# Exploring a minibinder for a PpiC domain-containing protein

Our target was a PpiC domain-containing protein from Verrucomicrobiota.

Target sequence: MNLLPFCLLTSLLLCCGQGMMLRADTESDPTVGSSGEIELHQSDVLASLGTLGRVEKEALARDPSVLRQLVRSLLIQRVVMEEALSKQWDEEPSIQPLLKSVREAAITDSYLKFISRPPESYPSEGELKLAYENGRAALTVPRSFRLAQIFVADASGADKKLKTVQQRLKDDPDSFVRIARELSEEKESASRDGEIGWLTEQQIQPEILAQLPKLKMNVVSAPVRLKDGWHFLKLLDLREPFTPIFDQVRVQLAQRLRADKVRANMQSYMAELSHNHPVAVNEVELSKLLQEVPSPAAPAHP

Starting minibinder: MSRRELLDRLRESARRRLSPEEREALERLLDDADVIVIPDERNPSGRYRLFYDDDGVLVVYVSGDTVEVVDVREVRRR

Here is the predicted structure of the unmutated complex.
Amino acid sequence: MNLLPFCLLTSLLLCCGQGMMLRADTESDPTVGSSGEIELHQSDVLASLGTLGRVEKEALARDPSVLRQLVRSLLIQRVVMEEALSKQWDEEPSIQPLLKSVREAAITDSYLKFISRPPESYPSEGELKLAYENGRAALTVPRSFRLAQIFVADASGADKKLKTVQQRLKDDPDSFVRIARELSEEKESASRDGEIGWLTEQQIQPEILAQLPKLKMNVVSAPVRLKDGWHFLKLLDLREPFTPIFDQVRVQLAQRLRADKVRANMQSYMAELSHNHPVAVNEVELSKLLQEVPSPAAPAHP
Amino acid sequence: MSRRELLDRLRESARRRLSPEEREALERLLDDADVIVIPDERNPSGRYRLFYDDDGVLVVYVSGDTVEVVDVREVRRR
């Protein structure tokens, strides 16, 4: 599933009749396509492939003709670019600030990435194990309970409904799902066979949590009174707490530590930069500038 | 939807209250390379997917088409 071009690809099929005579060296940067004198080279396509996200790369893997369409799009973009340049569009006053902004962003972003990169040896095995031990508590998955309910709200008619639910459960314990769908007054779980889902001990109300040790698996409880009404509970499953072992988290933890180090290195660089290059702000001029910020409804002045 | 916004909604919502928007955001988050995948010993098709960062801990159980939020916590940083 590797969509990225391989730097080791040294050959290109010459399919448009121009590739036969475009270069003296078949190991150089071969032409992939052309439109008149405008040429698209392998390096151009490889650069474009490097900018693709996961979705685009998956599309390319599923259908190789997507690569041909990419090449065509890149060629058409170059034709548009050549026309724009022939009309000196890059010199338009409205375009110049954008070009400056994009250039400055590209330079500064790539440089900051370079100076913030940690050594390839980071994290060491010892650093990684220490991070795991320091983070064990956060990685521990608590004990959790899979619960279902029938809820009867504390409202007029509740006593009768409670008796109805109790009697139907007594007559046919397997009717829990039907009773939940028909009679439960908590609509979300009622529409899902009474199922609430998995809850940790911290997510369960104390009155309900106190009943759980008394329940057998899949046996419906007596009604549990809460402030909002009565809950008939069914314990569907139980998961004991567990902590992932080091080998289960090693890769992701290393990736996280590297990302954290990048951020720390960036912060250190910016702090050092600010110390060595003090910044002065003219607050009077800043205030004047804020007064000139256009409102969203400000009239355009042609 | 941002990762922080999703985690905040899951904490406030408690339990299995996933809107379609929240479910889609959750699935995007859990496809991230930062997610720890732990096999469920009791169910060969089941996976715990654990996400742990400065915003908190999220544990999701995935089995076939089933997606269940198991744990959502804040993590205090020093």

All the structures and binding effects here were predicted by computation, and none was measured.

## 1. Y52R and R77E

Let's begin with a double replacement, Y52R and R77E. The binder's Y52, on strand 2, lay against target A138, L139 and R256, and its backbone hydrogen-bonded to that arginine. Binder R77, in a loop, had no lasting contact with the target.

Against the starting sequence, our first working design, the pair was predicted to lose on binding and was dropped. R52 kept the backbone bond, but gave up target L139 and put a positive charge beside R256. Lost hydrophobic packing and repulsion seemed the likely causes, though neither replacement was tried alone.

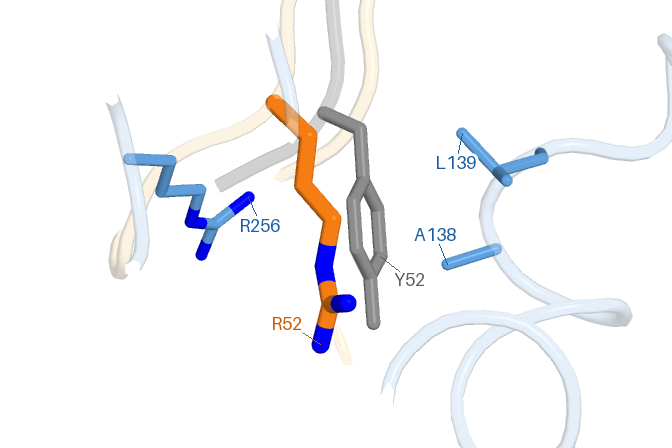
Y52R beside target A138, L139 and R256, with the old side chain gray, the new one orange and target residues blue. In every panel, a dashed line is a polar contact in that particular model; a bond that most other predictions lack is treated as absent in the text.

## 2. Y52F

The next candidate, Y52F, removed only the hydroxyl from that same tyrosine beside target A138, L139 and R256.

Honestly, the prediction looked like a wash, so the tyrosine stayed. The phenylalanine ring rested against target L139, Q252 and R256, suggesting that the ring did the useful work and the hydroxyl was dispensable.

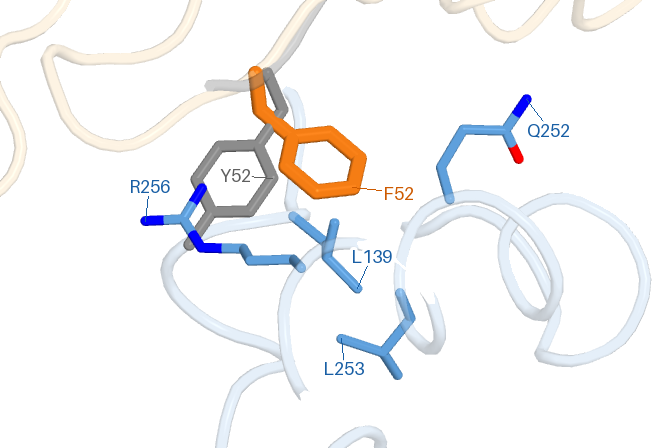
Y52F among target L139, Q252, L253 and R256, with the old binder laid onto the new pose.

## 3. A33L

A33L enlarged a binder loop residue that only grazed target Q252 and Q255.

Binding-wise, the candidate was modelled as essentially unchanged, and it was set aside. The leucine found no stable partner on the target, so its extra hydrophobic surface presumably went unused.

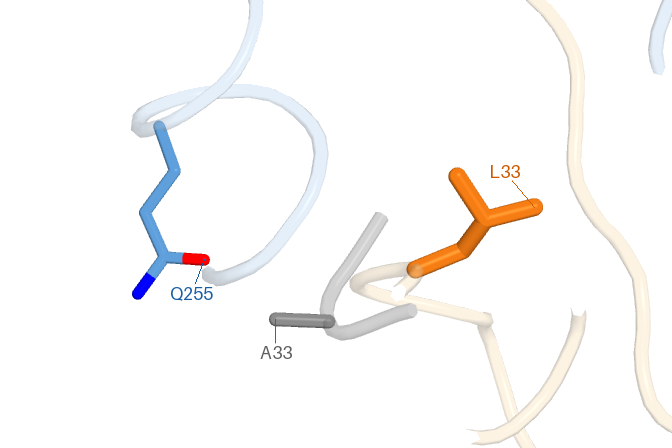
A33L near target Q255.

## 4. D53N

Back on the binder's strand 2, D53N swapped an acid for a neutral amide. The aspartate had made only glancing contact with target R256.

Predicted affinity rose, and this candidate became the working design. N53 itself still only brushed the arginine, but look at the rest of the binder: D34 gained packing and a salt bridge with target R256, I36 reached target P244, and Y52 stopped packing against R256. The benefit was probably indirect, with the neighbors settling differently once the charge was gone.

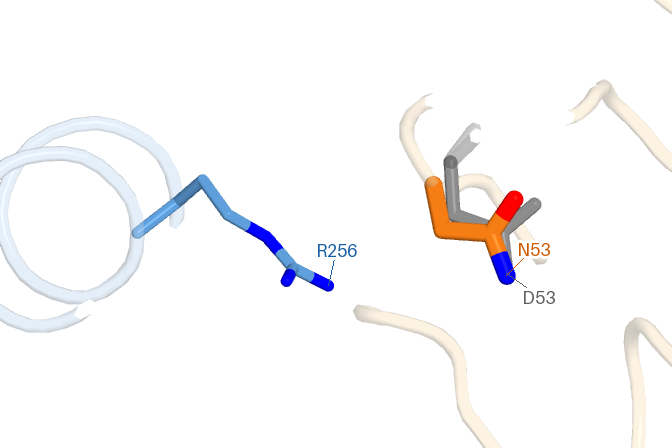
D53N beside target R256.

## 5. L50A

L50A trimmed a strand 2 leucine to a methyl group. In the working design, that leucine sat against target V141.

Against the working design, L50A was predicted to lose heavily, and the leucine stayed. No reliable bound arrangement emerged, so there were no new contacts to inspect. A reasonable inference was that alanine left a hole in the hydrophobic interface.

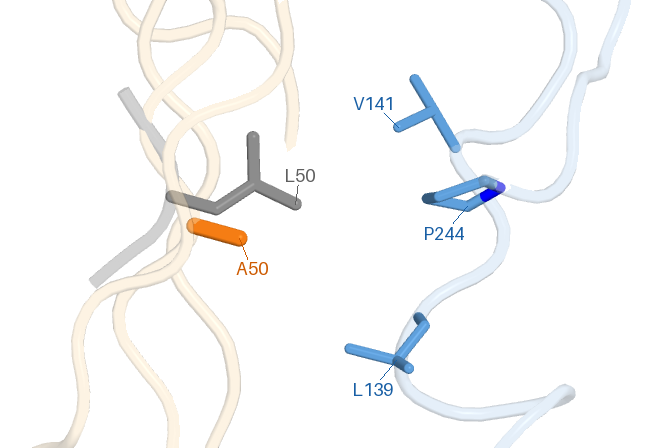
L50A with target L139, V141 and P244.

## 6. D34S and Y52F

This candidate combined D34S on strand 1 with Y52F on strand 2. Binder D34 had been packed against target R256 in a salt bridge, while Y52 now leaned on target L139.

This one looked like an improvement in the prediction, and both replacements joined D53N in the working design. S34 hydrogen-bonded to target R256, binder D32 took over the salt bridge, and F52 touched target L139 and Q252. Y52F had tied earlier, which hinted that the new arrangement around R256 mattered. But that tie came before D53N, and D34S was never tried alone, so the credit stayed with the pair.

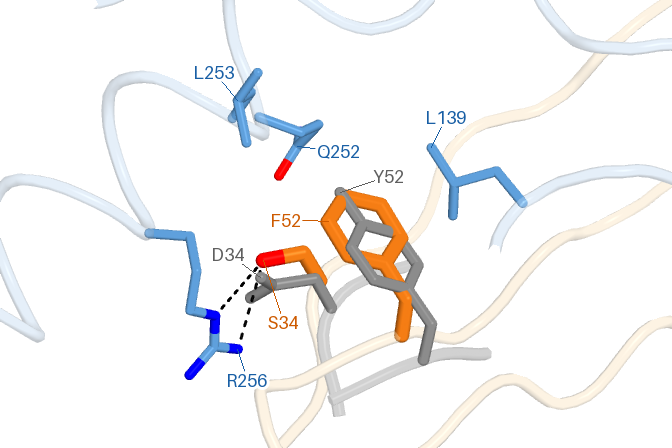
D34S and Y52F with target L139, Q252, L253 and R256.

## 7. A33E

A33E put an acid in the binder loop between D32 and S34. The alanine there now just skimmed target R256.

Binding-wise, the candidate was predicted to be severely impaired, and it was discarded. E33 made no steady target contact. Elsewhere, binder I36 lost target P244 and binder Y48 lost target V141, while binder R42 came near the like-charged target R239. New contacts, including a backbone hydrogen bond from binder V35 to target Q252, apparently did not compensate. Since leucine had been tolerated here in the starting design, charge was a likelier culprit than size, but the contacts did not fully explain so large a loss.

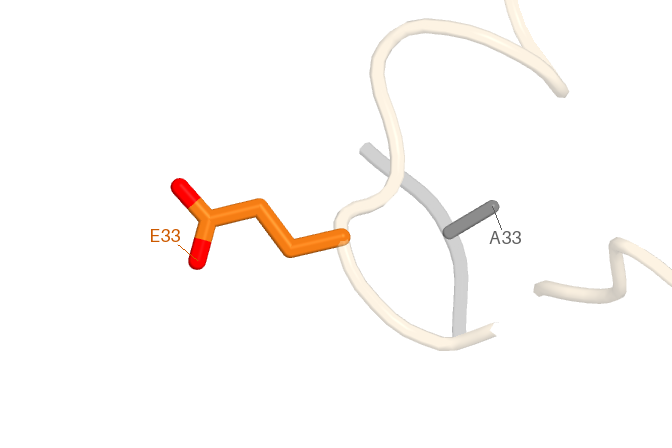
A33E, with the old binder laid onto the new pose and no target residue close enough to draw.

## 8. R4N

Over on the binder's helix 1, R4N replaced an arginine that had no persistent contact with the target.

Computed affinity stayed about level, and the working design kept R4. The asparagine did not engage the target either, which probably explained the tie. Binder R17 gained a hydrogen bond to target Q203 without evident benefit.

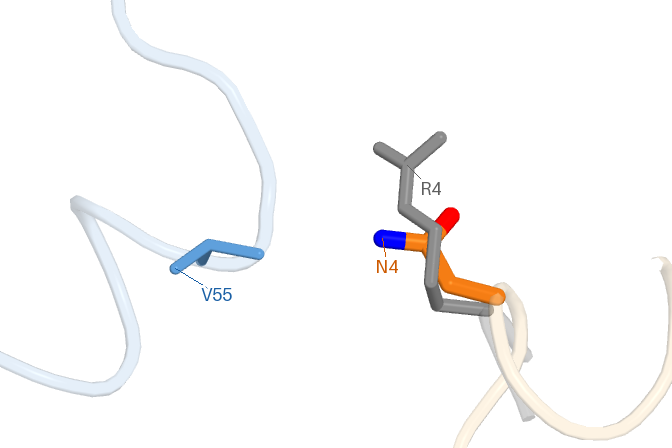
R4N with target V55.

## 9. I38F

I38F put an aromatic ring on the binder's strand 1, where isoleucine had nestled against target F242, P244 and Q248.

Against the working design, I38F was expected to lose by a wide margin, and it was not kept. The ring still met target F242 and P244, but not Q248. Binder L50 moved from target V141 to L139, and binder D32 lost its salt bridge to target R256. The larger side chain seemed to fit poorly and disturb the surrounding interface.

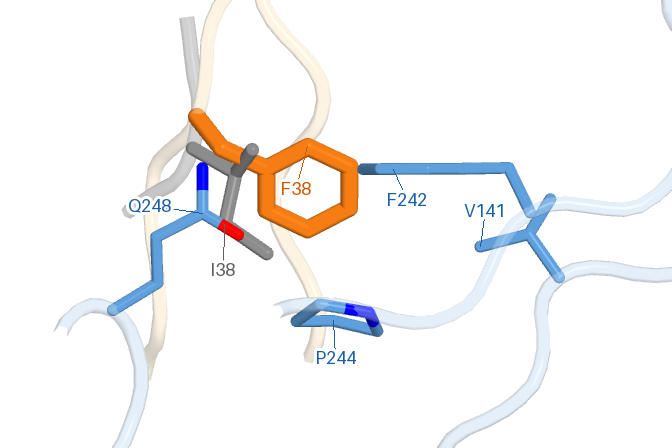
I38F among target V141, F242, P244 and Q248.

## 10. D54S

D54S removed a negative charge from a binder loop, where it had sat near another acid, target D260.

Honestly, the modelled result looked like a draw, and D54 stayed. The serine scarcely reached D260, while binder L50 added packing with target L139, and F52 with target L253 and R256. Perhaps water already screened the two acids, leaving little repulsion to relieve.

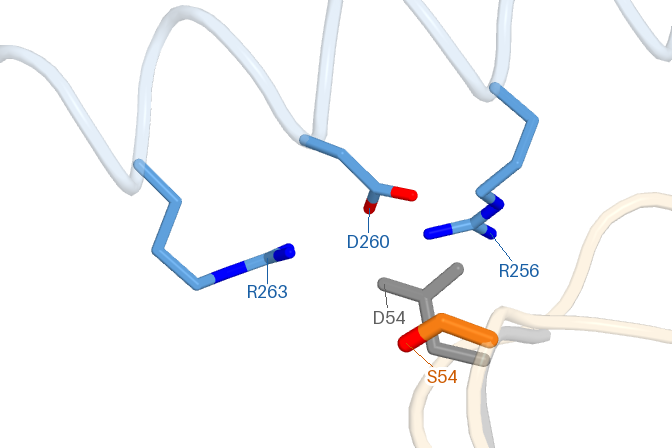
D54S near target R256, D260 and R263.

## 11. Y48W

Y48W enlarged an aromatic residue on the binder's strand 2. The tyrosine had rested on target V141 and F242.

Binding-wise, the candidate was predicted to be improved, and it became the working design. Tryptophan gave up V141 but spanned target W198, R239 and F242, and binder Y61 switched from R239 to W198. The broad indole probably suited this patch, since it can pack against both aromatic rings and an arginine side chain.

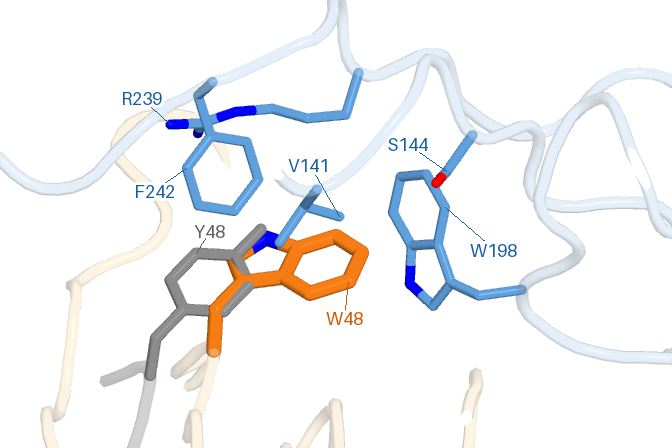
Y48W among target V141, S144, W198, R239 and F242.

## 12. W48I

W48I then exchanged that tryptophan, lying across target W198, R239 and F242, for a branched aliphatic residue.

Predicted affinity fell relative to the working design, so W48 stayed. Isoleucine held on to F242 alone. Binder D40 gained a salt bridge with target R239, and binder Y61 returned to that arginine, but this was apparently not enough. The position seemed to reward a broad ring over hydrophobicity alone.

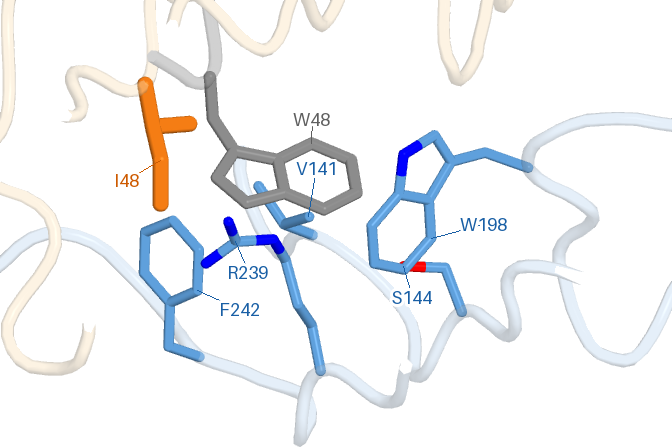
W48I among target V141, S144, W198, R239 and F242.

## 13. D40A

D40A took the charge off a binder loop aspartate that lay close to the similarly charged target D237.

In the prediction, this looked like a step backward, and the aspartate stayed. A40 settled against target F242, and binder S34 and V37 gained backbone hydrogen bonds to target R256 and Q252, respectively. However, binder I36 lost target P244 and V249, with binder I38 picking up the latter. The rearrangement may have cost more than removing the repulsion gained.

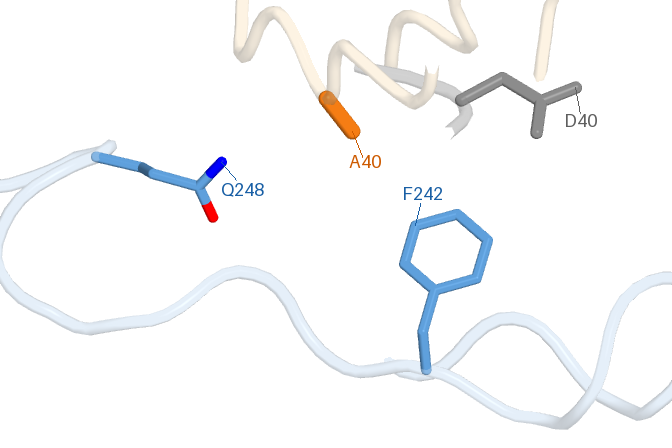
D40A with target F242 and Q248, the old binder laid onto the new pose.

## 14. R16H

R16H changed a helix 1 arginine that formed a salt bridge with target E188 but also sat near the positive target R192.

Against the working design, R16H was predicted to roughly tie, and it was not adopted. Histidine simply lay against E188. An attraction and a repulsion had gone together, and plausibly they cancelled.

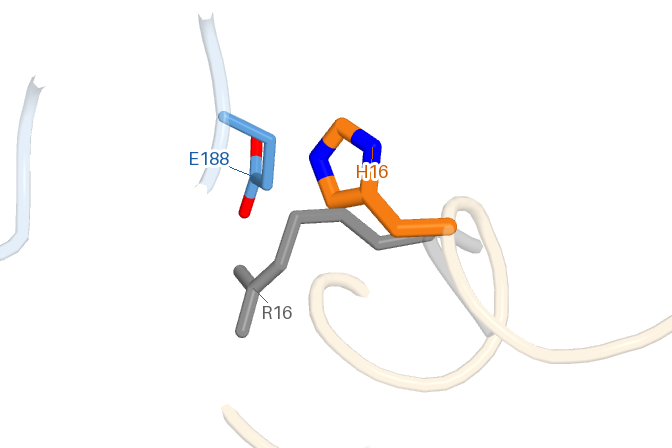
R16H beside target E188.

## What this target wanted from a binder

The best design overall was candidate 11, carrying D34S, Y48W, Y52F and D53N. It was predicted to bind far better than the start.

Final minibinder: MSRRELLDRLRESARRRLSPEEREALERLLDDASVIVIPDERNPSGRWRLFFNDDGVLVVYVSGDTVEVVDVREVRRR

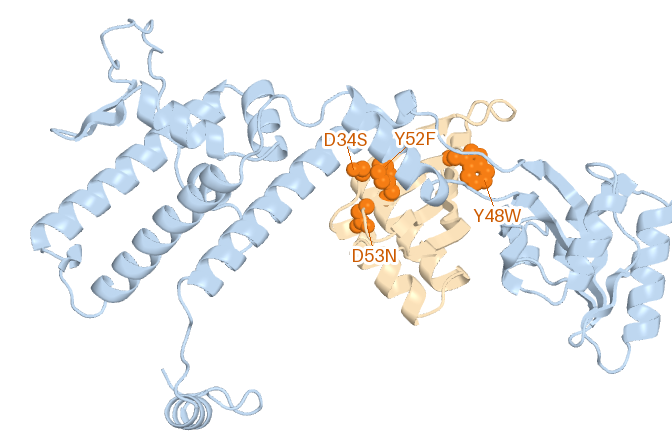
The whole final complex, with the target pale blue, the binder pale orange and side chains that differ from the start as orange spheres.

So what should you take away? The predictions favored a closely fitted hydrophobic face on the binder's strands. That meant tryptophan at 48 across target W198, R239 and F242, leucine at 50 against target V141 and P244, and an aromatic ring at 52 on target L139. Beside them, binder I36 and I38 covered target F242, P244 and V249.

Around target R256, the predictions favored a salt bridge from binder D32, a hydrogen bond from S34, which arrived together with F52, and a neutral asparagine at 53. The replacements tried at binder positions 4, 16 and 54 made little difference.

They argued against shrinking binder positions 48 or 50, putting phenylalanine at 38 or glutamate at 33 and, less certainly, placing arginine at 52. They also favored keeping binder D40 despite its acidic neighbor on the target: removing a nearby like charge was not enough by itself to improve predicted binding.